# Strand 1 and Helix 1 Against an Lrp/AsnC Family Regulator

The target is an Lrp/AsnC family transcriptional regulator from Sphingomonadaceae.

Target sequence: MTLGALDRKILDRLQQNGRISNVALAEQIGMSPSPCLRRLKQLEDSGVIKGYTAILDRVAVGQGLLAFVEVKVPQVPGEPIIERFSEAVLREPAIVGCYVTAGQFDFLLKVVTADMLSYGQLAQNVILRLPGVQDTRTTFVLETIKETTAVPITA

Starting binder, 72 residues: RLLKAFMTLKKKKNDDDDEEEIELIMVIIEIGKNGEEIVVKTTYRGKLDKDMEKILKLMIEFYELALEIFKQ

The two are predicted to dock like this:
Amino acid sequence: MTLGALDRKILDRLQQNGRISNVALAEQIGMSPSPCLRRLKQLEDSGVIKGYTAILDRVAVGQGLLAFVEVKVPQVPGEPIIERFSEAVLREPAIVGCYVTAGQFDFLLKVVTADMLSYGQLAQNVILRLPGVQDTRTTFVLETIKETTAVPITA
Amino acid sequence: RLLKAFMTLKKKKNDDDDEEEIELIMVIIEIGKNGEEIVVKTTYRGKLDKDMEKILKLMIEFYELALEIFKQ
Repeated sequence: MTLGALDRKILDRLQQNGRISNVALAEQIGMSPSPCLRRLKQLEDSGVIKGYTAILDRVAVGQGLLAFVEVKVPQVPGEPIIERFSEAVLREPAIVGCYVTAGQFDFLLKVVTADMLSYGQLAQNVILRLPGVQDTRTTFVLETIKETTAVPITA
Repeated sequence: RLLKAFMTLKKKKNDDDDEEEIELIMVIIEIGKNGEEIVVKTTYRGKLDKDMEKILKLMIEFYELALEIFKQ
């Protein structure tokens, strides 16, 4: 799907306010309401817009600890360790991101818990028990300067 | 001045292969304006049991207090 200039304005406004009315959106991007609604539907149907959700303040909901966990999972020929690891990661709500990385470690986990004690319990009971896990290194986030779900949309 | 906090957890192979041992290392590093380093490091080696849970709790409480002191 090819994105035009108006599509990019639609996407940018929606990332700022997902509850914006169709009329307000059309006004902000200089488009008539009917064509705007039609194009928005196309963007949704195509999967460019994956969905809508609330963005929460982690501290306000009691989930104030953010940590990044580098994980080493040595390969064992003939064993589906990565598949089992991935399945276990997908089941754990406190793991909010998991990425294959280059370097000394194999995966990077983004983890959200209430506090360091809760993280310690998660590390002991879940992370160390993930299939194939040998070594982990957790970096605790002491301060968040910037954090956004937005994807840069350039003209 | 920089403040870093991290934790390393490693599974260790046991000679008897009865139970896995865990090495837990918690580190706080403060790097002062003059490049001076203060390193607070604690290490636990043992089995993953009720005693480890108690030690982990104490180590975390210690590190939370130390972080608070270093931020002042």

Every structure and every binding outcome described here is computed by a model; none has been measured.

## Strand 1 along the target's strand and loop

The starting design is the baseline until another design is predicted to beat it. The first round makes two substitutions in binder strand 1, L3→N and L9→R. L3 packs against target L142. L9 sits against target A123 and L128, and its backbone pairs with that of T136. The binder with L3→N and L9→R is predicted to underperform the baseline by a wide margin, so the baseline stays. The model settles on no reliable placement for either new residue. A likely reason is that charged arginine suits the greasy A123 and L128 poorly, though the pair can't be separated.

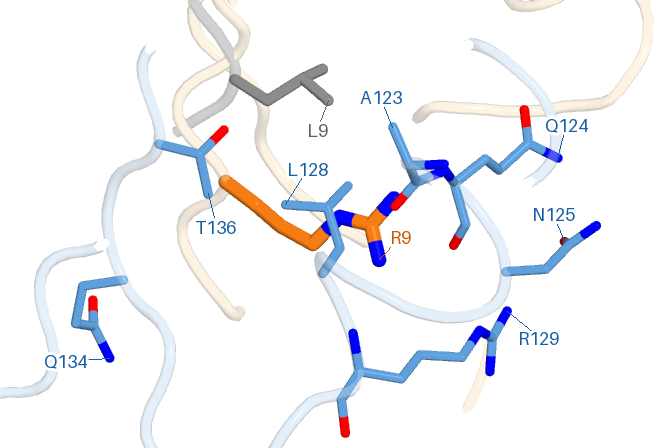
L9→R laid onto the earlier design's pose, with the old side chain gray, the new one orange and target residues, including A123, L128 and T136, blue. Dashes in these pictures mark polar contacts in a single prediction; the text follows the consensus of the predictions, so the two can differ.

The next round combines K11→E in strand 1 with E53→Q in helix 1. K11's side chain hydrogen-bonds to the backbone of target L128 and V133, and its own backbone pairs with Q134. E53 hydrogen-bonds to target Q124. After K11→E and E53→Q, the binder is predicted to hold on to the target far more loosely than the baseline does, and the baseline is kept. The new contacts can't be read with confidence. Reversing the charge at 11 probably costs the lysine's hydrogen bonds.

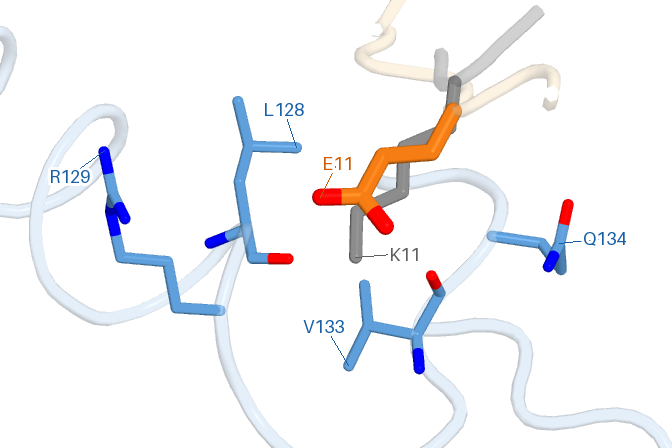
K11→E laid onto the earlier design's pose, near target L128, R129, V133 and Q134.

Then come F6→S and L9→Q, both in strand 1. F6 packs on target R137; L9 has the contacts already described. Predicted affinity for this pair: down, plainly though not drastically. The baseline stands. Neither serine nor glutamine gets a dependable pose, but both swap a hydrophobic side chain for a polar one, which probably weakens the packing.

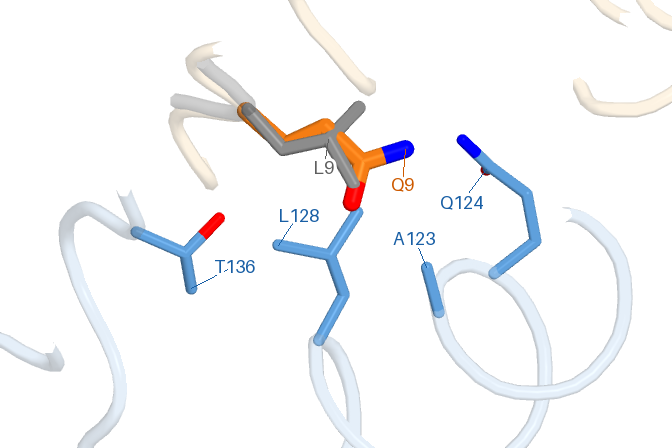
L9→Q beside target A123, Q124, L128 and T136.

## Helix 1 and its partners on strands 1 and 2

This round pairs E53→R with K71→P, both in helix 1. E53 bonds to target Q124, while K71 touches nothing steadily. Probably, E53→R and K71→P leave the binder binding the target about as tightly, by the model's estimate, and the baseline is unchanged. R53 makes no steady contact. Elsewhere, binder D49 gains a salt bridge with target R129, M52 packs on Q124 and L56 on L117, while I22 leaves L128. These gains may offset the losses.

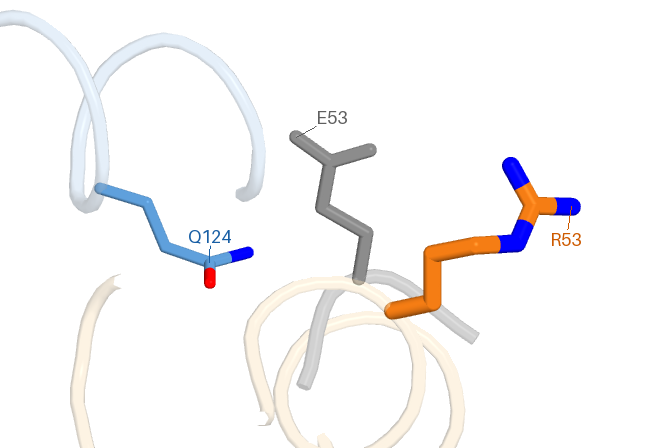
E53→R facing target Q124.

K11→R returns to strand 1, now alongside M26→I in strand 2. K11 holds the backbone of target L128 and V133; M26 only grazes M116. Predicted binding by the K11→R, M26→I variant trails that of the baseline, which remains in place. No trustworthy pose shows what the new side chains do. Arginine keeps the positive charge but is bulkier, so its fit may suffer; the isoleucine could equally be at fault.

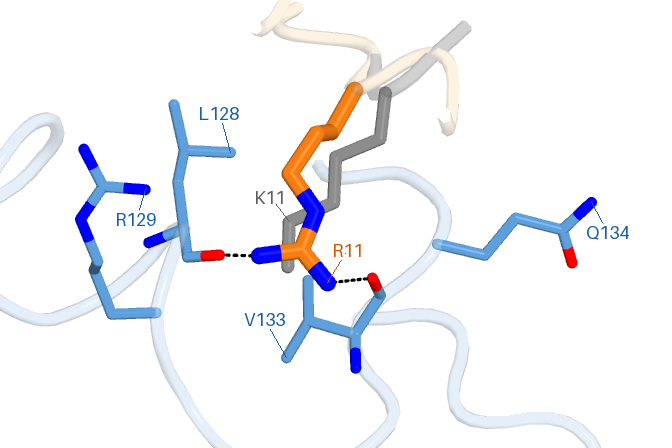
K11→R near target L128, R129, V133 and Q134.

Next are K10→N in strand 1 and I22→L in strand 2. K10 packs on target D135, and I22 on target L128. The binder with K10→N and I22→L is expected to underperform the baseline, which is retained. The model offers no firm contacts for either residue. Leucine is much like isoleucine, so the loss of lysine's positive charge near acidic D135 is the likelier cause, but this is only an inference.

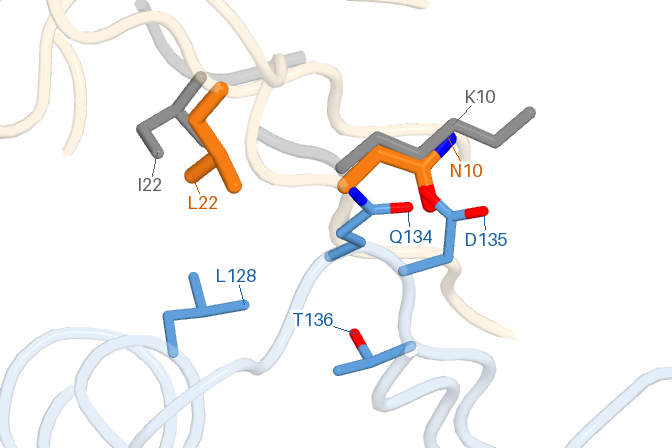
K10→N and I22→L, with target L128, Q134, D135 and T136.

L9→Q now appears alone, on the same baseline, where L9 packs on target A123 and L128. After L9→Q, the binder is predicted to hold on to the target much more loosely than the baseline does; the baseline carries on. The pose is again uncertain, but this round isolates the substitution: glutamine's polar amide probably suits this hydrophobic spot badly.

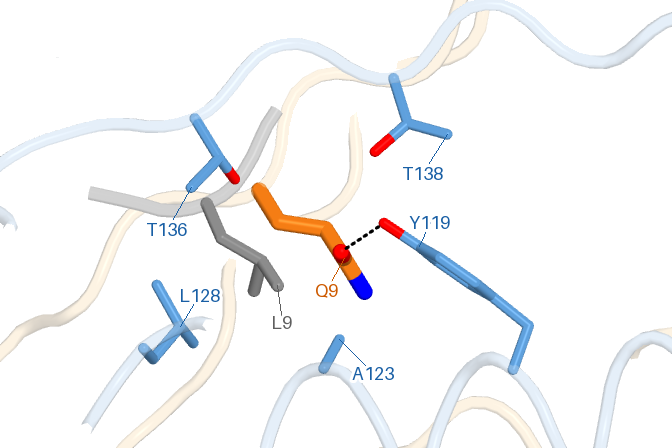
L9→Q by itself, with target Y119, A123, L128, T136 and T138.

The next pair, M7→Y and K11→T, lies in strand 1. M7 packs on target Y119 and F140 and pairs by backbone with T138; K11 makes its usual bonds to L128 and V133. Modelled affinity for the pair: sharply down, with no change of baseline. Where the new side chains settle is unclear. Threonine is too short to replace lysine's reach and carries no charge, which may explain part of the drop.

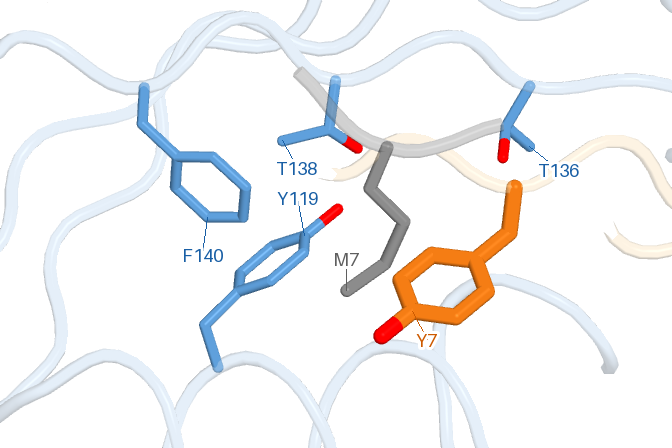
M7→Y laid onto the earlier design's pose, near target Y119, T136, T138 and F140.

Helix 1 then takes E64→Y and K71→E. E64 packs on target M116; K71 has no steady contact. Probably, E64→Y and K71→E leave the binder binding the target less tightly, the model suggests, and the baseline holds. With no clear pose, the contacts don't explain the loss. Tyrosine's bulk beside M116 is one possibility.

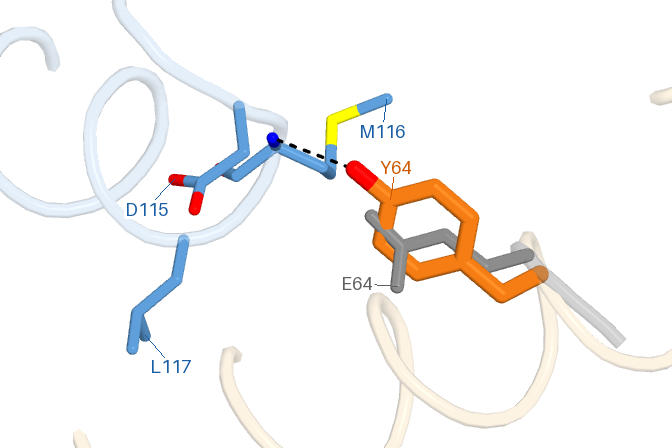
E64→Y beside target D115, M116 and L117.

## Strand 1 beside R137 and D135

One substitution follows, T8→D in strand 1. T8 lightly brushes target T136 and R137. Predicted binding by the T8→D variant surpasses that of the baseline, and this design becomes the new baseline. D8 now packs on R137 and forms a salt bridge with it, while binder K11 adds packing on V133 and Q134. Opposite charges meeting at R137 are the likely reason.

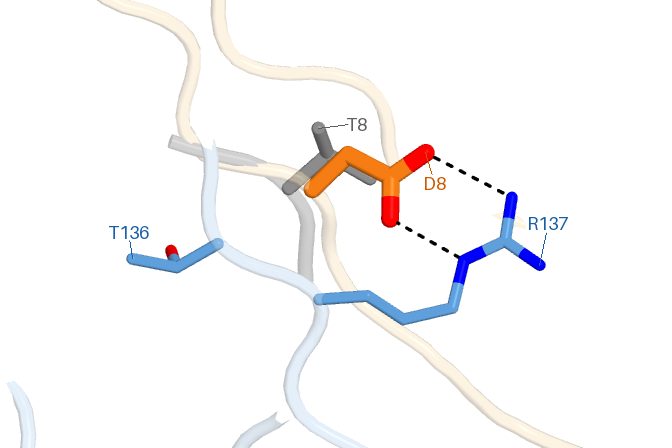
T8→D facing target T136 and R137.

On this new baseline, K10→Q in strand 1 is joined by M52→S in helix 1. K10 lies against target D135, and M52 just reaches Q124. The binder with K10→Q and M52→S is predicted to underperform the baseline badly, so it is not carried forward. The new contacts are unresolved. As with asparagine earlier, glutamine removes the positive charge near D135, a plausible but unisolated cause.

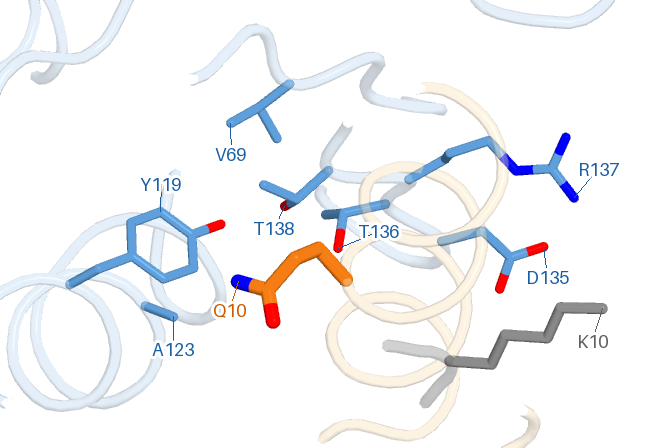
K10→Q laid onto the earlier design's pose, with target D135, T136 and R137 among the residues drawn.

## Hydrophobic contacts on strand 1 and helix 1

Here L9→M in strand 1 meets Y63→F in helix 1. L9 packs on target L128 and pairs with T136; Y63 barely reaches M116. After L9→M and Y63→F, the binder is predicted to hold on to the target more tightly than the baseline does, and the pair is carried forward. M9 packs on both A123 and L128 and keeps its backbone pairing, while F63 packs on M116 and F140. Added hydrophobic contact probably helps, with the credit shared.

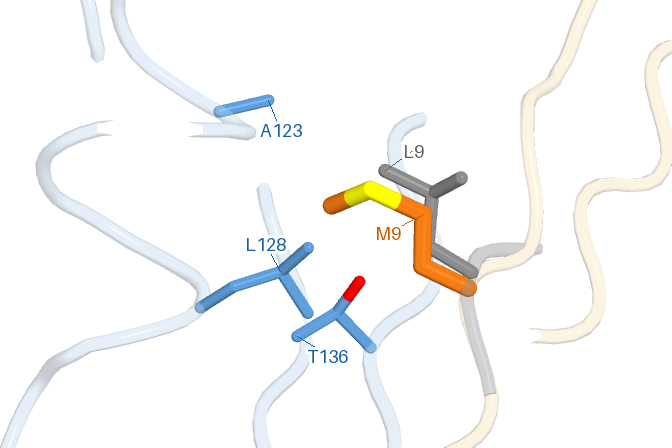
L9→M against target A123, L128 and T136.

A5→F in strand 1 and E64→M in helix 1 come next. A5 packs on target F140 and L142 and pairs by backbone with F140; E64 packs on M116. Predicted affinity for this pair: flat. The baseline doesn't move. F5 keeps A5's contacts and adds M116, and M64 still packs on M116. The contacts alone don't explain why the extra packing brings no gain.

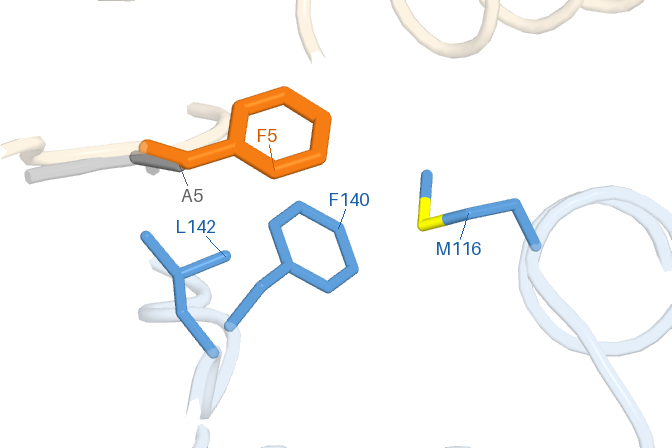
A5→F among target M116, F140 and L142.

The next round joins M7→L in strand 1 to M52→K in helix 1. M7 packs on target Y119 and F140 and pairs with T138; M52 barely meets L128. Probably, M7→L and M52→K leave the binder binding the target more tightly, according to the model, and both are kept in a new baseline. L7 retains F140 and the T138 pairing. K52 packs on Q124 and hydrogen-bonds to N125, despite sitting near like-charged R129. Binder D49 now bridges to R129, though A5 loses its F140 contacts. The new polar contacts may outweigh that loss.

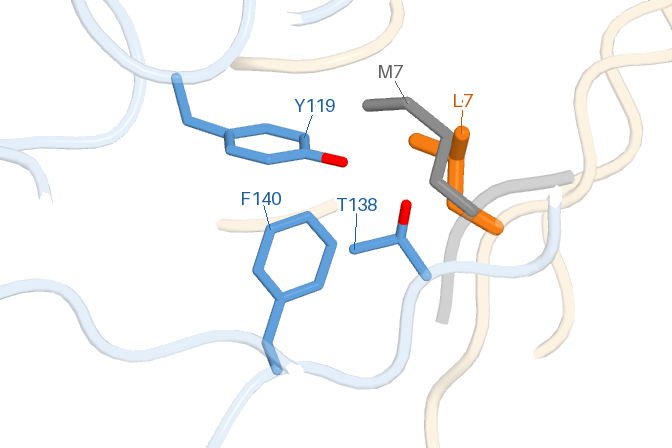
M7→L near target Y119, T138 and F140.

## Strand 3 and the K11 site

E37→K changes a strand 3 residue that touches no part of the target. Predicted binding by the E37→K variant resembles that of the baseline, which is left as it was. K37 also makes no steady contact, so a flat result is unsurprising even with the charge reversed.

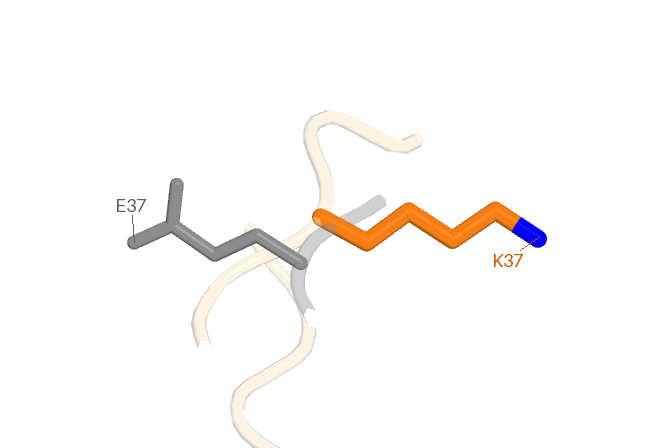
E37→K, with no target residue close enough to be drawn.

K11→E returns, this time with D49→T in the loop. K11 bonds to the backbone of target L128 and V133, and D49 forms a salt bridge with R129. The binder with K11→E and D49→T is predicted to underperform the baseline by a large margin; the baseline remains. E11 gains a salt bridge with R129, but K11's earlier contacts disappear, as does D49's bridge. One new charge pair probably can't repay those losses.

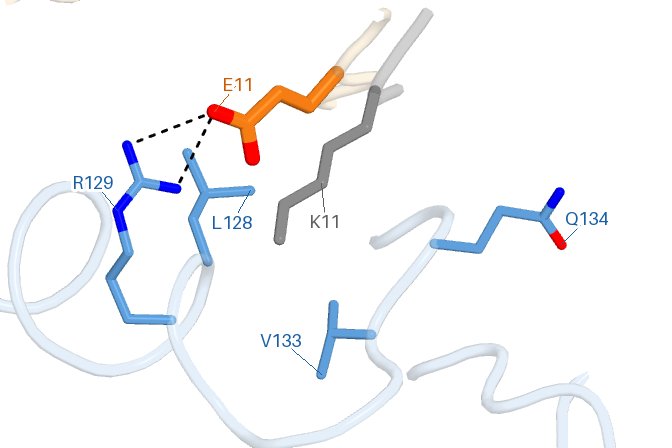
K11→E near target L128, R129, V133 and Q134.

K11→R also returns, paired with L7→I in strand 1. L7 packs on target F140 and pairs with T138. After L7→I and K11→R, the binder is predicted to hold on to the target about as tightly as the baseline does, so nothing is carried forward. I7 repeats L7's contacts. R11 keeps its bond to L128's backbone and its pairing with Q134 but loses the bond to V133. Retained positive charge may explain the tolerance.

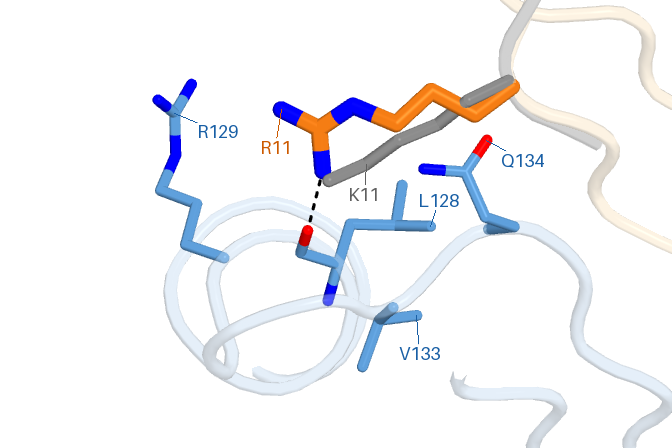
K11→R beside target L128, R129, V133 and Q134.

## Aromatics on strand 1 and helix 1

Two phenylalanines change together: F6→W in strand 1 and F62→W in helix 1. F6 packs on target R137, and F62 on F140. Predicted affinity for the pair: up. Both substitutions enter the baseline. W6 and W62 keep those same partners, while L3 loses L142 and F70 loses E143. Tryptophan's larger aromatic surface may help, but the contact changes alone don't account for the gain.

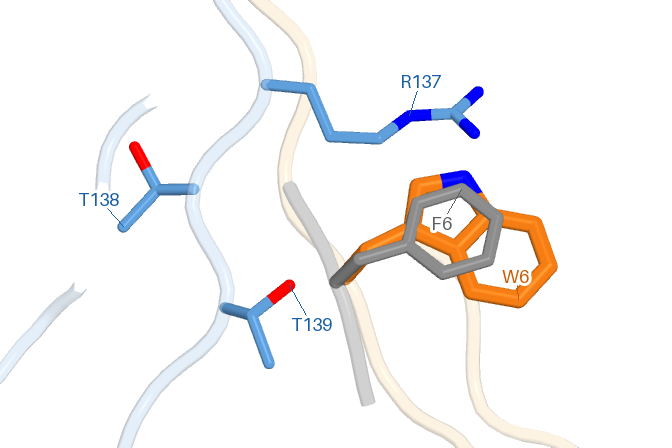
F6→W near target R137, T138 and T139.

This last baseline is the best design overall, and its predicted improvement over the start is large.

Final binder: RLLKAWLDMKKKKNDDDDEEEIELIMVIIEIGKNGEEIVVKTTYRGKLDKDKEKILKLMIEWFELALEIFKQ

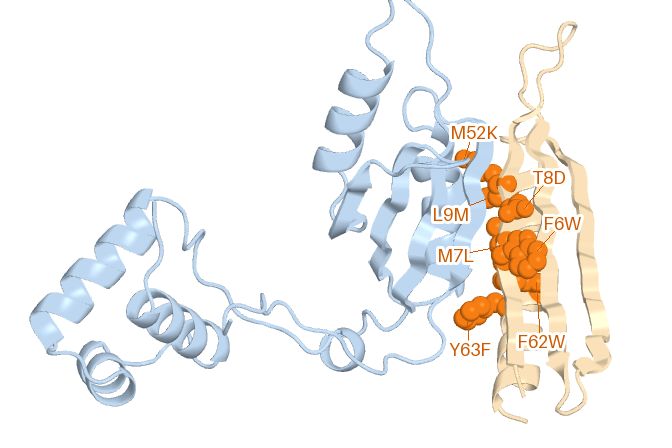
The whole final complex, target pale blue and binder pale orange, with side chains that differ from the start as orange spheres.

## What this target wants from a binder

The predictions favor a strand 1 that pairs with the target's 134–140 strand and changes character from residue to residue. Position 6 favors an aromatic against R137, position 7 a hydrophobic residue against F140, and position 8 an acid for R137, the clearest lesson because T8→D was tried alone. Position 9 needs a hydrophobic side chain near L128; glutamine alone is predicted to be costly. Lysine is the safest choice at 10, near D135, and at 11, where glutamate and threonine appear only in poorly ranked pairs and arginine gives mixed results.

On helix 1, the predictions favor hydrophobic residues at 56, 59, 60, 62 and 63, facing L117, M116 and F140, with lysine at 52 reaching Q124 and N125. D49, in the loop before the helix, is worth keeping for R129. The lessons for 6, 7, 10, 52, 62 and 63 rest on paired substitutions, so they are tentative. The main things to avoid are polar residues at 9 and a lost or reversed charge at 11. A new contact is no guarantee either: extra packing at 5 and a new salt bridge at 11 both came without a predicted gain.